User: Which surface does this antibody Fv cover on its target, a DUF2188 domain-containing protein from Psychrobacter?

Target: MNTKLSGNDLTLAMLERGDEQVWCAVSHKSAEHAMETIINVSSDFIMHIVAFEDGHFLCKEGGRWKYAIPIKKAELTQEEVGL

Starting Fv: VH: QVQLPESGPRLVKPSETLSLTCSVSGESISGSLRAWTWIRQHPGKGLEWIGNIFVSGIDAYSPSLKTRLTISIDTSKNQFYLRLNSATAADTAVYYCARFSYTEDDNGQIVLEDAVWGQGTTVTVSS VL: DIVMTQSPLSLPVTPGEPASISCRSSQSLYSEYRPTSLDWYLQKPGQSPQLLIYLVSKRYSGVPDRFSGSGSGTYFTLKISRVEAEDVGVYYCMQTFNKYPTFGQGTKVEIK

Computed backbone of the complex, before any changes:
């Protein structure tokens, strides 16, 4: 079970391993929408994710996002973090 | 094969709206991670990025033009559009539509994959 | 806005000899969260621009290996190891870093 994590699952895994915050591109719509903000838009949609609650990522900047995609990735597997 | 012909009036009077259409063939405009882009080139000058739009609704406009500029997309017609209000002689240029496509690399970073340009259409703003 | 400054603006060349074009950005194009998005385009006479190099140094499909790109931070270079007659035209660098994309002013390469 060494599937490489990505997207929301990777953000969750980084929080689970104890990271205090995760740099993420964020979106209410989709992972693709979040990634497109990186192409076109400045840091306005790049947030420090600190928790996950009730299906939403909570950011240090004050807000809730359905999608949070790490912009500085780590290799993690489902086995390593129990996902 | 992807092609991006531009169309619209070649002569625009000052103060009127410059309107162009890019018709997309050989691919669906509905795909994600594609920047549907307008770029212009003034006579004897270099290239100027004007703005783009993603089908998701994310758009970006050149700061010098953003107060007059709208870019929009119609997925049912497989087209995207340029509207530049209050045209002046300074808007005389060859206008290109272009599509930049992006992908996620092995490290999860968003990188350019491909770029396709239209043939360009000349628009003159003159009385 | 990030201003891209190319040098030289005009580059007469003799076929078979090397050529080098530089592009300097008004601020660093380094990002800790994505690769440097610095691209090179060639606009041949009477044609639309075509992609040559992307991500500083990666050759686009079908581009001959005599074209190479390098650089980091604020200074970037396109090199042509042996110029051919078909290489004439205007070369542009373009940045797509976290700001609005901008082009350099262009370098016209022509045969002496």
């Amino acid at each position: 079970m060494n599937t490489k994590l990505s997207g929301n699952d990777l953000t969750l895994a980084m929080l689970e391993r104890g990271d205090e915050q995760v740099w993420c591109a964020v979106s209410h719509k989709s992972a693709e929408h979040a990634m497109e903000t990186i192409i076109n838009v400045s840091s306005d949609f790049i947030m420090h994710i600190v928790a996950f609650e009730d299906g939403h990522f909570l950011c240090k900047e004050g807000g809730r996002w359905k999608y949070a995609i790490p912009i500085k990735k780590a290799e993690l597997t489902q086995e390593e973090v129990g996902l | 094969q992807v092609q991006l012909p531009e169309s619209g009036p070649r002569l625009v009077k000052p103060s009127e709206t410059l309107s162009l259409t890019c018709s997309v063939s050989g691919e669906s405009i509905s795909g994600s991670l594609r920047a549907w882009t307008w770029i212009r080139q003034h006579p004897g000058k270099g290239l100027e990025w004007i703005g783009n739009i993603f089908v998701s609704g994310i758009d970006a406009y050149s700061p010098s033009l953003k107060t007059r500029l709208t870019i929009s997309i119609d997925t049912s017609k497989n087209q995207f559009y340029l509207r530049l209000n209050s045209a002046t002689a300074a808007d005389t240029a060859v206008y290109y539509c272009a599509r930049f496509s992006y992908t996620e690399d092995d490290n999860g970073q968003i990188v350019l994959e491909d770029a396709v340009w239209g043939q360009g259409t000349t628009v003159t703003v003159s009385s | 806005d990030i201003v891209m400054t190319q040098s030289p603006l005009s580059l007469p060349v003799t076929p078979g000899e090397p050529a080098s074009i530089s592009c300097r950005s008004s601020q660093s194009l380094y990002s800790e969260y994505r690769p440097t998005s610095l691209d090179w385009y060639l606009q041949k006479p009477g044609q639309s621009p075509q992609l040559l190099i992307y991500l500083v140094s990666k050759r686009y499909s079908g581009v001959p290996d005599r074209f190479s790109g390098s650089g980091s931070g604020t200074y970037f270079t396109l090199k042509i190891s042996r110029v051919e007659a078909e290489d004439v035209g205007v070369y542009y660098c373009m940045q797509t870093f976290n700001k609005y994309p901008t082009f350099g002013q262009g370098t016209k390469v022509e045969i002496k």

Reply: Mainly the helical stretch from target E32 to N40, plus loop residues I71 and K73. Numbering is sequential along each chain, and antibody residues are marked heavy or light. All structures and binding outcomes here are predictions, with no measurements behind them.

User: What does heavy S56P/I58S do in the first round?

Reply: In CDR-H2, heavy S56 hydrogen-bonds to target K29 and E36, while heavy I58 rests against target H33, E36 and T37. Predicted affinity falls, so the starting design remains the reference, the best so far. No reliable pose emerges, but losing both hydrogen-bond donors and nonpolar bulk may be responsible.

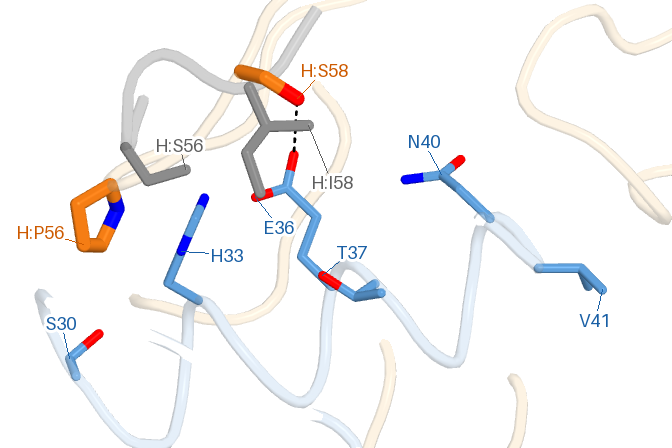
Heavy S56P/I58S near target H33, E36 and T37, with old side chains gray, new ones orange and target residues blue. Each close-up shows one of several predicted models, with close polar atoms joined by dashes; only those that persist from model to model count as bonds in the text.

User: And heavy G108L?

Reply: This CDR-H3 glycine hydrogen-bonds through its backbone to target K73. Predicted binding is stronger, and the variant becomes the reference. In a shifted pose, leucine meets target L10, P70 and I71 and pairs backbones with K72, while heavy D106 gains a salt bridge to target K4. Covering that hydrophobic patch probably accounts for the gain.

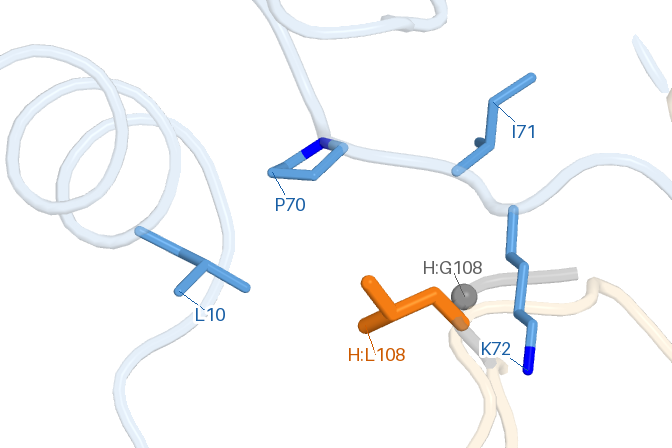
Heavy G108L by target L10, P70, I71 and K72, with the old binder laid onto the new pose.

User: What about light T96V?

Reply: The threonine only grazes target I39. Predicted affinity holds level, and the reference stays. Valine is just as peripheral, which may be why replacing the hydroxyl matters little.

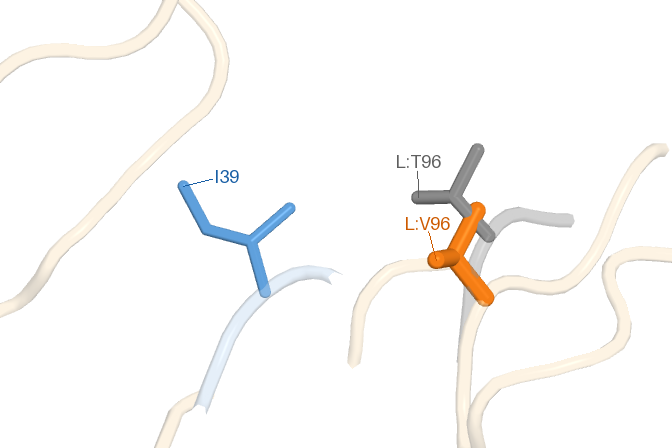
Light T96V beside target I39.

User: How does heavy S56N with light S31F/R34K/S57N fare?

Reply: Heavy S56 hydrogen-bonds to target E36, light R34 to the target I39 backbone, and light S57 to target E79; light S31 brushes target A74. The combination underperforms in silico and is dropped. Its placement is uncertain, so disrupted hydrogen bonding is only a plausible cause.

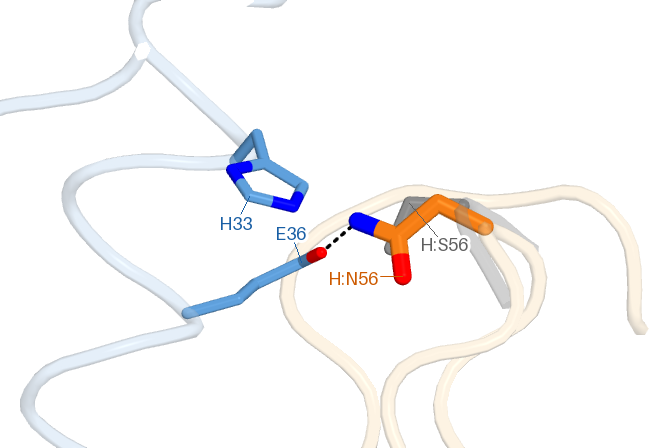
Heavy S56N near target H33 and E36.

User: And heavy N52I/D59N/L108F with light Y33A?

Reply: Heavy N52 hydrogen-bonds to target N40, which heavy D59 skims. Heavy L108 covers the target L10 patch, and light Y33 lies against target I38, S42, S43 and I46. Predicted affinity decreases sharply, so the reference stands. The model cannot place this variant confidently; a lost hydrogen bond and the missing tyrosine ring could both contribute.

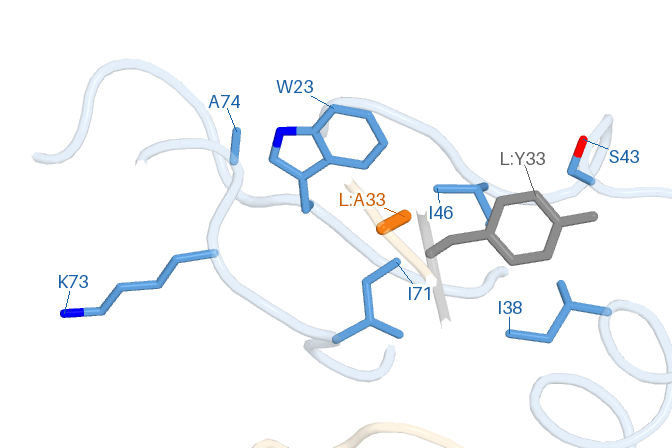
Light Y33A amid target W23, I38, S43 and I46.

User: What comes of heavy E104R/D106E/L108F with light E32D?

Reply: Heavy E104 hardly reaches target M35, I69 and P70, heavy D106 bridges to target K4, and heavy L108 occupies its patch. Light E32 pairs backbones with target A74. Predicted binding is about the same, and nothing is kept. Arginine contacts target M35 and P70, phenylalanine spans L10 and P70 through K73, and aspartate meets W23. The salt bridge, the backbone pairings and contacts with target E79 and E80 disappear, so gains may offset losses.

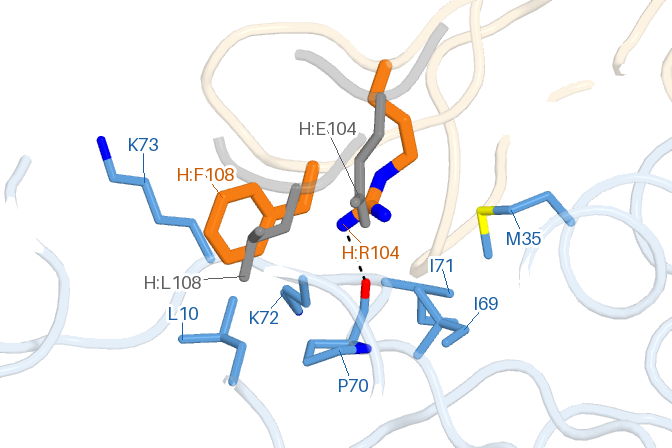
Heavy E104R/L108F with target L10, M35 and I69 through K73.

User: What does light F97S do?

Reply: This CDR-L3 phenylalanine has no lasting contact with the target. Predicted affinity rises, giving a new reference. Serine makes no lasting contact either. Elsewhere, heavy L33, heavy A60 and light Y30 pick up target E32, N40 and L76 respectively, while light-chain contacts with target N40 and E80 lapse. The effect may be indirect; the contacts do not settle it.

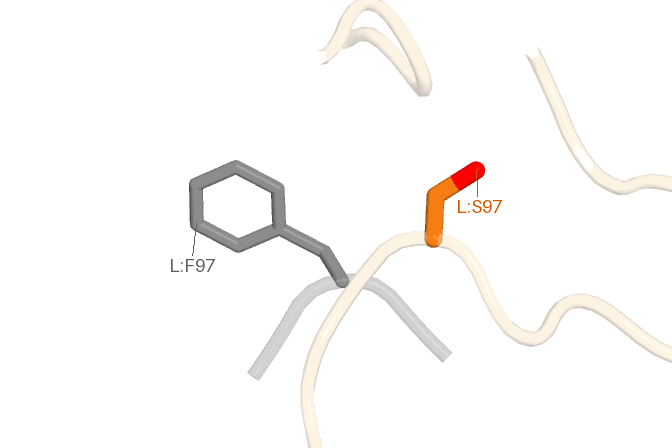
Light F97S, with no target residue close enough to draw.

User: And light Y30F/Y33V?

Reply: Light Y30 touches target A74 and L76 and hydrogen-bonds to the A74 backbone; light Y33 meets target W23, S43 and I46. The pair outperforms the reference in silico and is carried forward. Phenylalanine lies along target A74, E75 and L76, and valine retains W23 and I46. These largely nonpolar surfaces may suit side chains without hydroxyls, though neither mutation is tested alone.

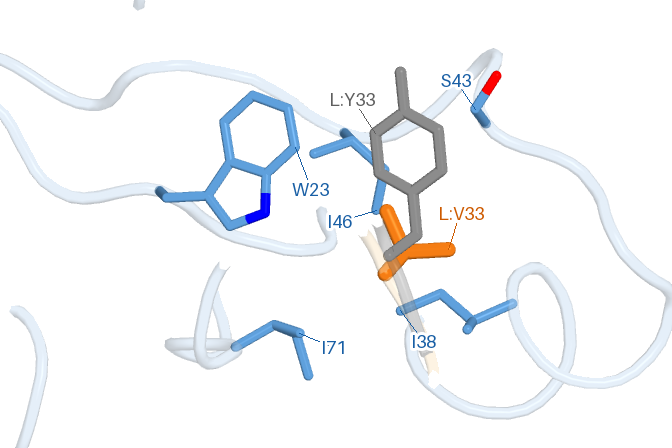
Light Y33V near target W23, I38, S43 and I46.

User: How about heavy I58V/E104L/D106E/N107D?

Reply: Heavy I58 sits on target H33, E36, T37 and N40, and heavy E104 on target M35. Heavy D106 pairs with target K4, while heavy N107 grazes target K72. Predicted affinity increases, and all four join the reference. Each keeps the same partners, so the contacts offer no clear explanation. Leucine may suit methionine better than a charged glutamate does, but its share is unknown.

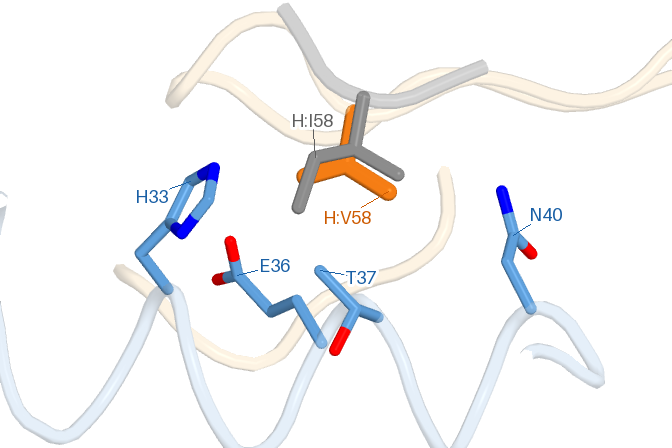
Heavy I58V against target H33, E36, T37 and N40.

User: What happens with heavy T103V?

Reply: The threonine has no steady target partner. Predicted affinity is essentially unchanged, as is the reference. Valine also finds no partner, probably explaining the indifference.

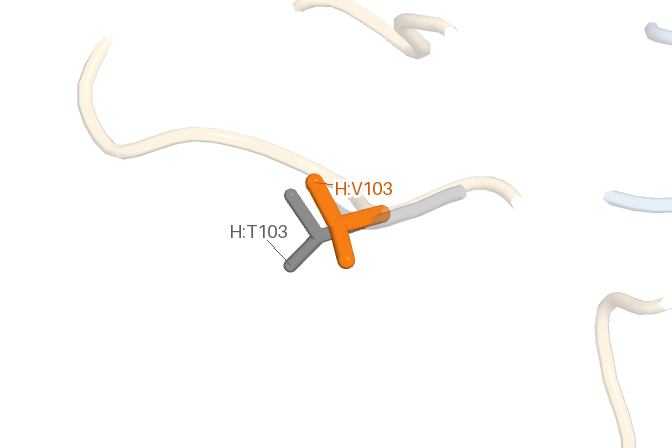
Heavy T103V, with no target residue in range.

User: And heavy N52K/F54R with light F30P/K99P?

Reply: Heavy N52 hydrogen-bonds to target N40, and heavy F54 covers target E36, I39 and N40. Light F30 lines target A74 through L76 and E80; light K99 brushes target V41. Predicted binding is far weaker, and the set is discarded. No dependable pose is available, but charges replacing neutral contacts could be costly, and prolines may distort the loops.

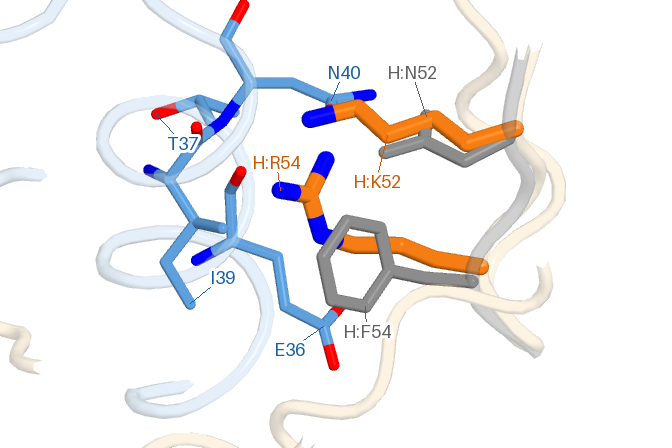
Heavy N52K/F54R laid onto the earlier pose, near target E36, T37, I39 and N40.

User: What about light N98R?

Reply: The asparagine scarcely meets target V41. The mutation is expected neither to help nor to hurt, and is left out. Arginine remains equally marginal, apparently finding no use for its charge.

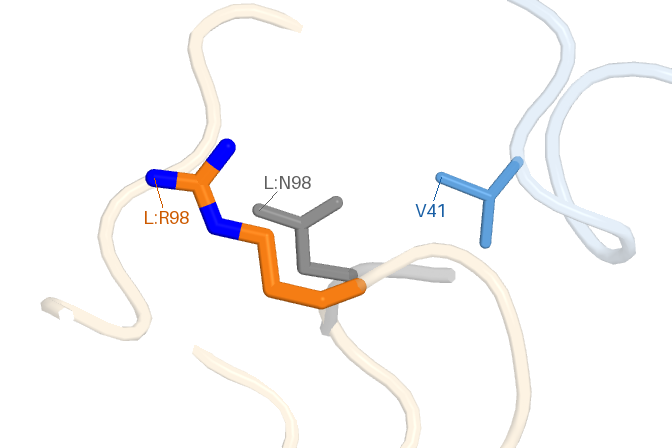
Light N98R beside target V41.

User: And heavy E113T?

Reply: This glutamate makes no persistent target contact. The variant ties in silico, leaving the reference in place. Threonine makes none either, suggesting the charge is dispensable.

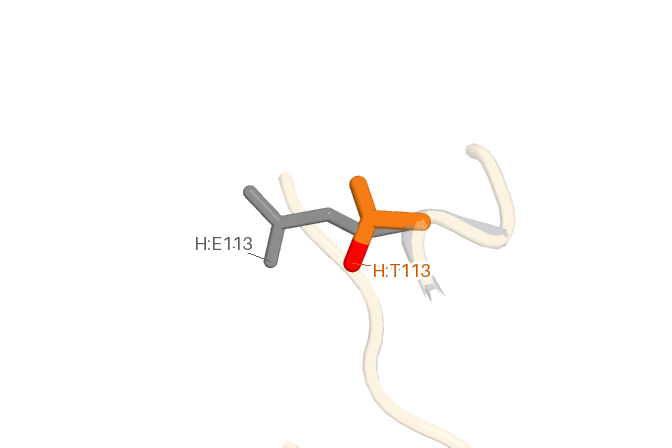
Heavy E113T, with no target residue nearby.

User: How does a round with heavy L33K/F54Q go?

Reply: Heavy L33 lies against target E32, M35 and E36, and heavy F54 against target E36, I39 and N40. The pair is expected to hurt badly and is not kept. Its pose is unresolved. Despite the helix's acidic residues, nonpolar packing seems to matter more here than adding an opposite charge.

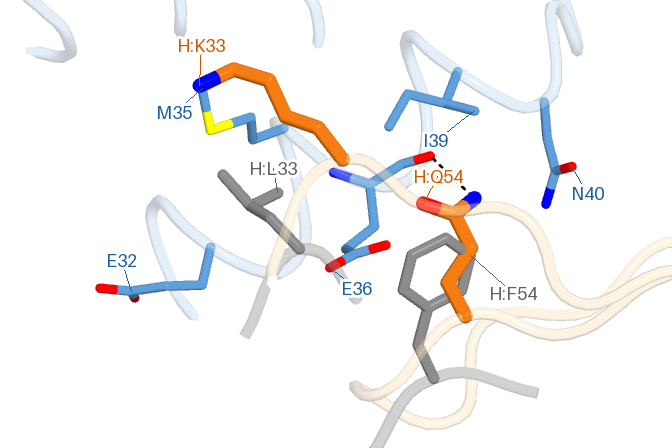
Heavy L33K/F54Q by target E32, M35, E36, I39 and N40.

User: What about heavy F54K/S56H?

Reply: Heavy F54 covers that same stretch, and heavy S56 hydrogen-bonds to target E36. Predicted affinity falls steeply, so the reference holds. The pose shifts: both new residues contact target E36, and lysine hydrogen-bonds to the I39 backbone. However, heavy S32, L33 and V58 lose packing against target E32, E36 and N40 respectively. New hydrogen bonds apparently cannot make up for a looser fit on the helix.

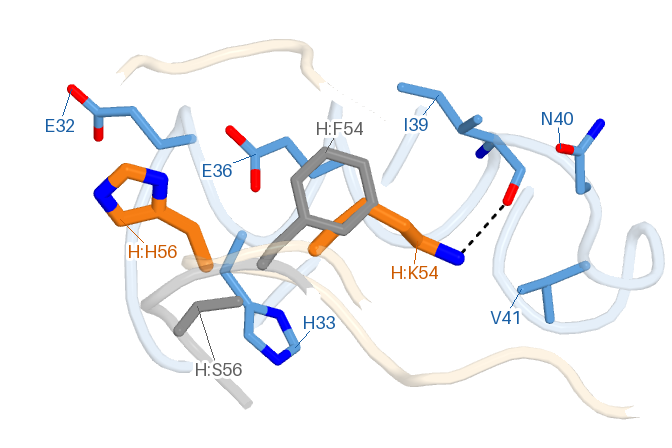
Heavy F54K/S56H near target E32, E36, I39 and N40.

User: And light Y100H?

Reply: The tyrosine lacks a stable target contact. Predicted binding is comparable, and the mutation is not adopted. Histidine also stays unengaged, so this position probably contributes little directly.

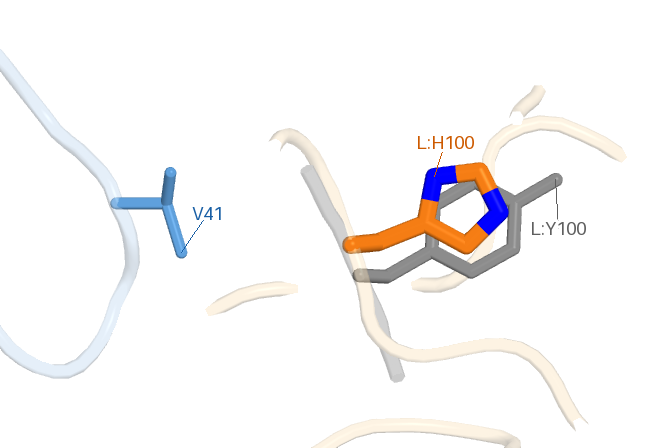
Light Y100H near target V41.

User: Which design comes out best, and what does this target want?

Reply: The best carries heavy I58V/E104L/D106E/N107D/G108L and light Y30F/Y33V/F97S. Its predicted binding is far stronger than the starting design's, with a confidently modelled interface.

Final Fv: VH: QVQLPESGPRLVKPSETLSLTCSVSGESISGSLRAWTWIRQHPGKGLEWIGNIFVSGVDAYSPSLKTRLTISIDTSKNQFYLRLNSATAADTAVYYCARFSYTLDEDLQIVLEDAVWGQGTTVTVSS VL: DIVMTQSPLSLPVTPGEPASISCRSSQSLFSEVRPTSLDWYLQKPGQSPQLLIYLVSKRYSGVPDRFSGSGSGTYFTLKISRVEAEDVGVYYCMQTSNKYPTFGQGTKVEIK

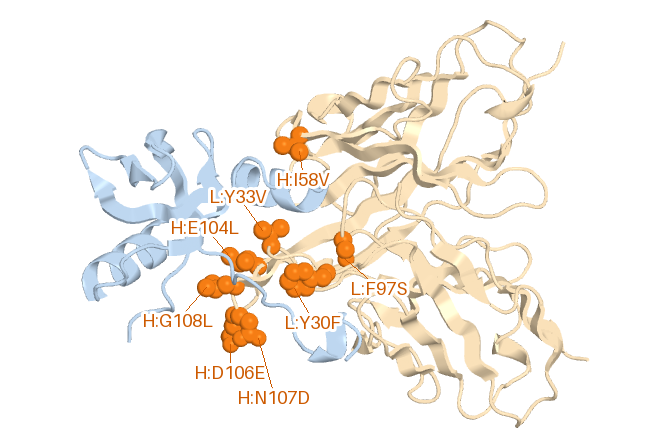
The whole final complex, target pale blue and binder pale orange, with side chains that differ from the start as orange spheres.

The predictions favor nonpolar cover along the target helix from heavy L33, F54, V58, L104 and I110, with small polar residues at heavy 52 and 56 hydrogen-bonding to target N40 and E36. Leucine at heavy 108, against target L10, P70 and I71, is the clearest single gain in direct contact, and an acid at heavy 106 pairs with target K4.

On the light chain, they favor phenylalanine at 30 along target A74 through L76, valine at 33 against target W23, I38 and I46, and serine over phenylalanine at 97. Light R34 supplies a hydrogen bond to the target I39 backbone.

They disfavor charged or polar replacements for heavy L33 and F54, disturbing heavy N52 or S56, alanine at light 33 and proline at light 30. These warnings all come from combined mutations, so the cost of each alone remains uncertain.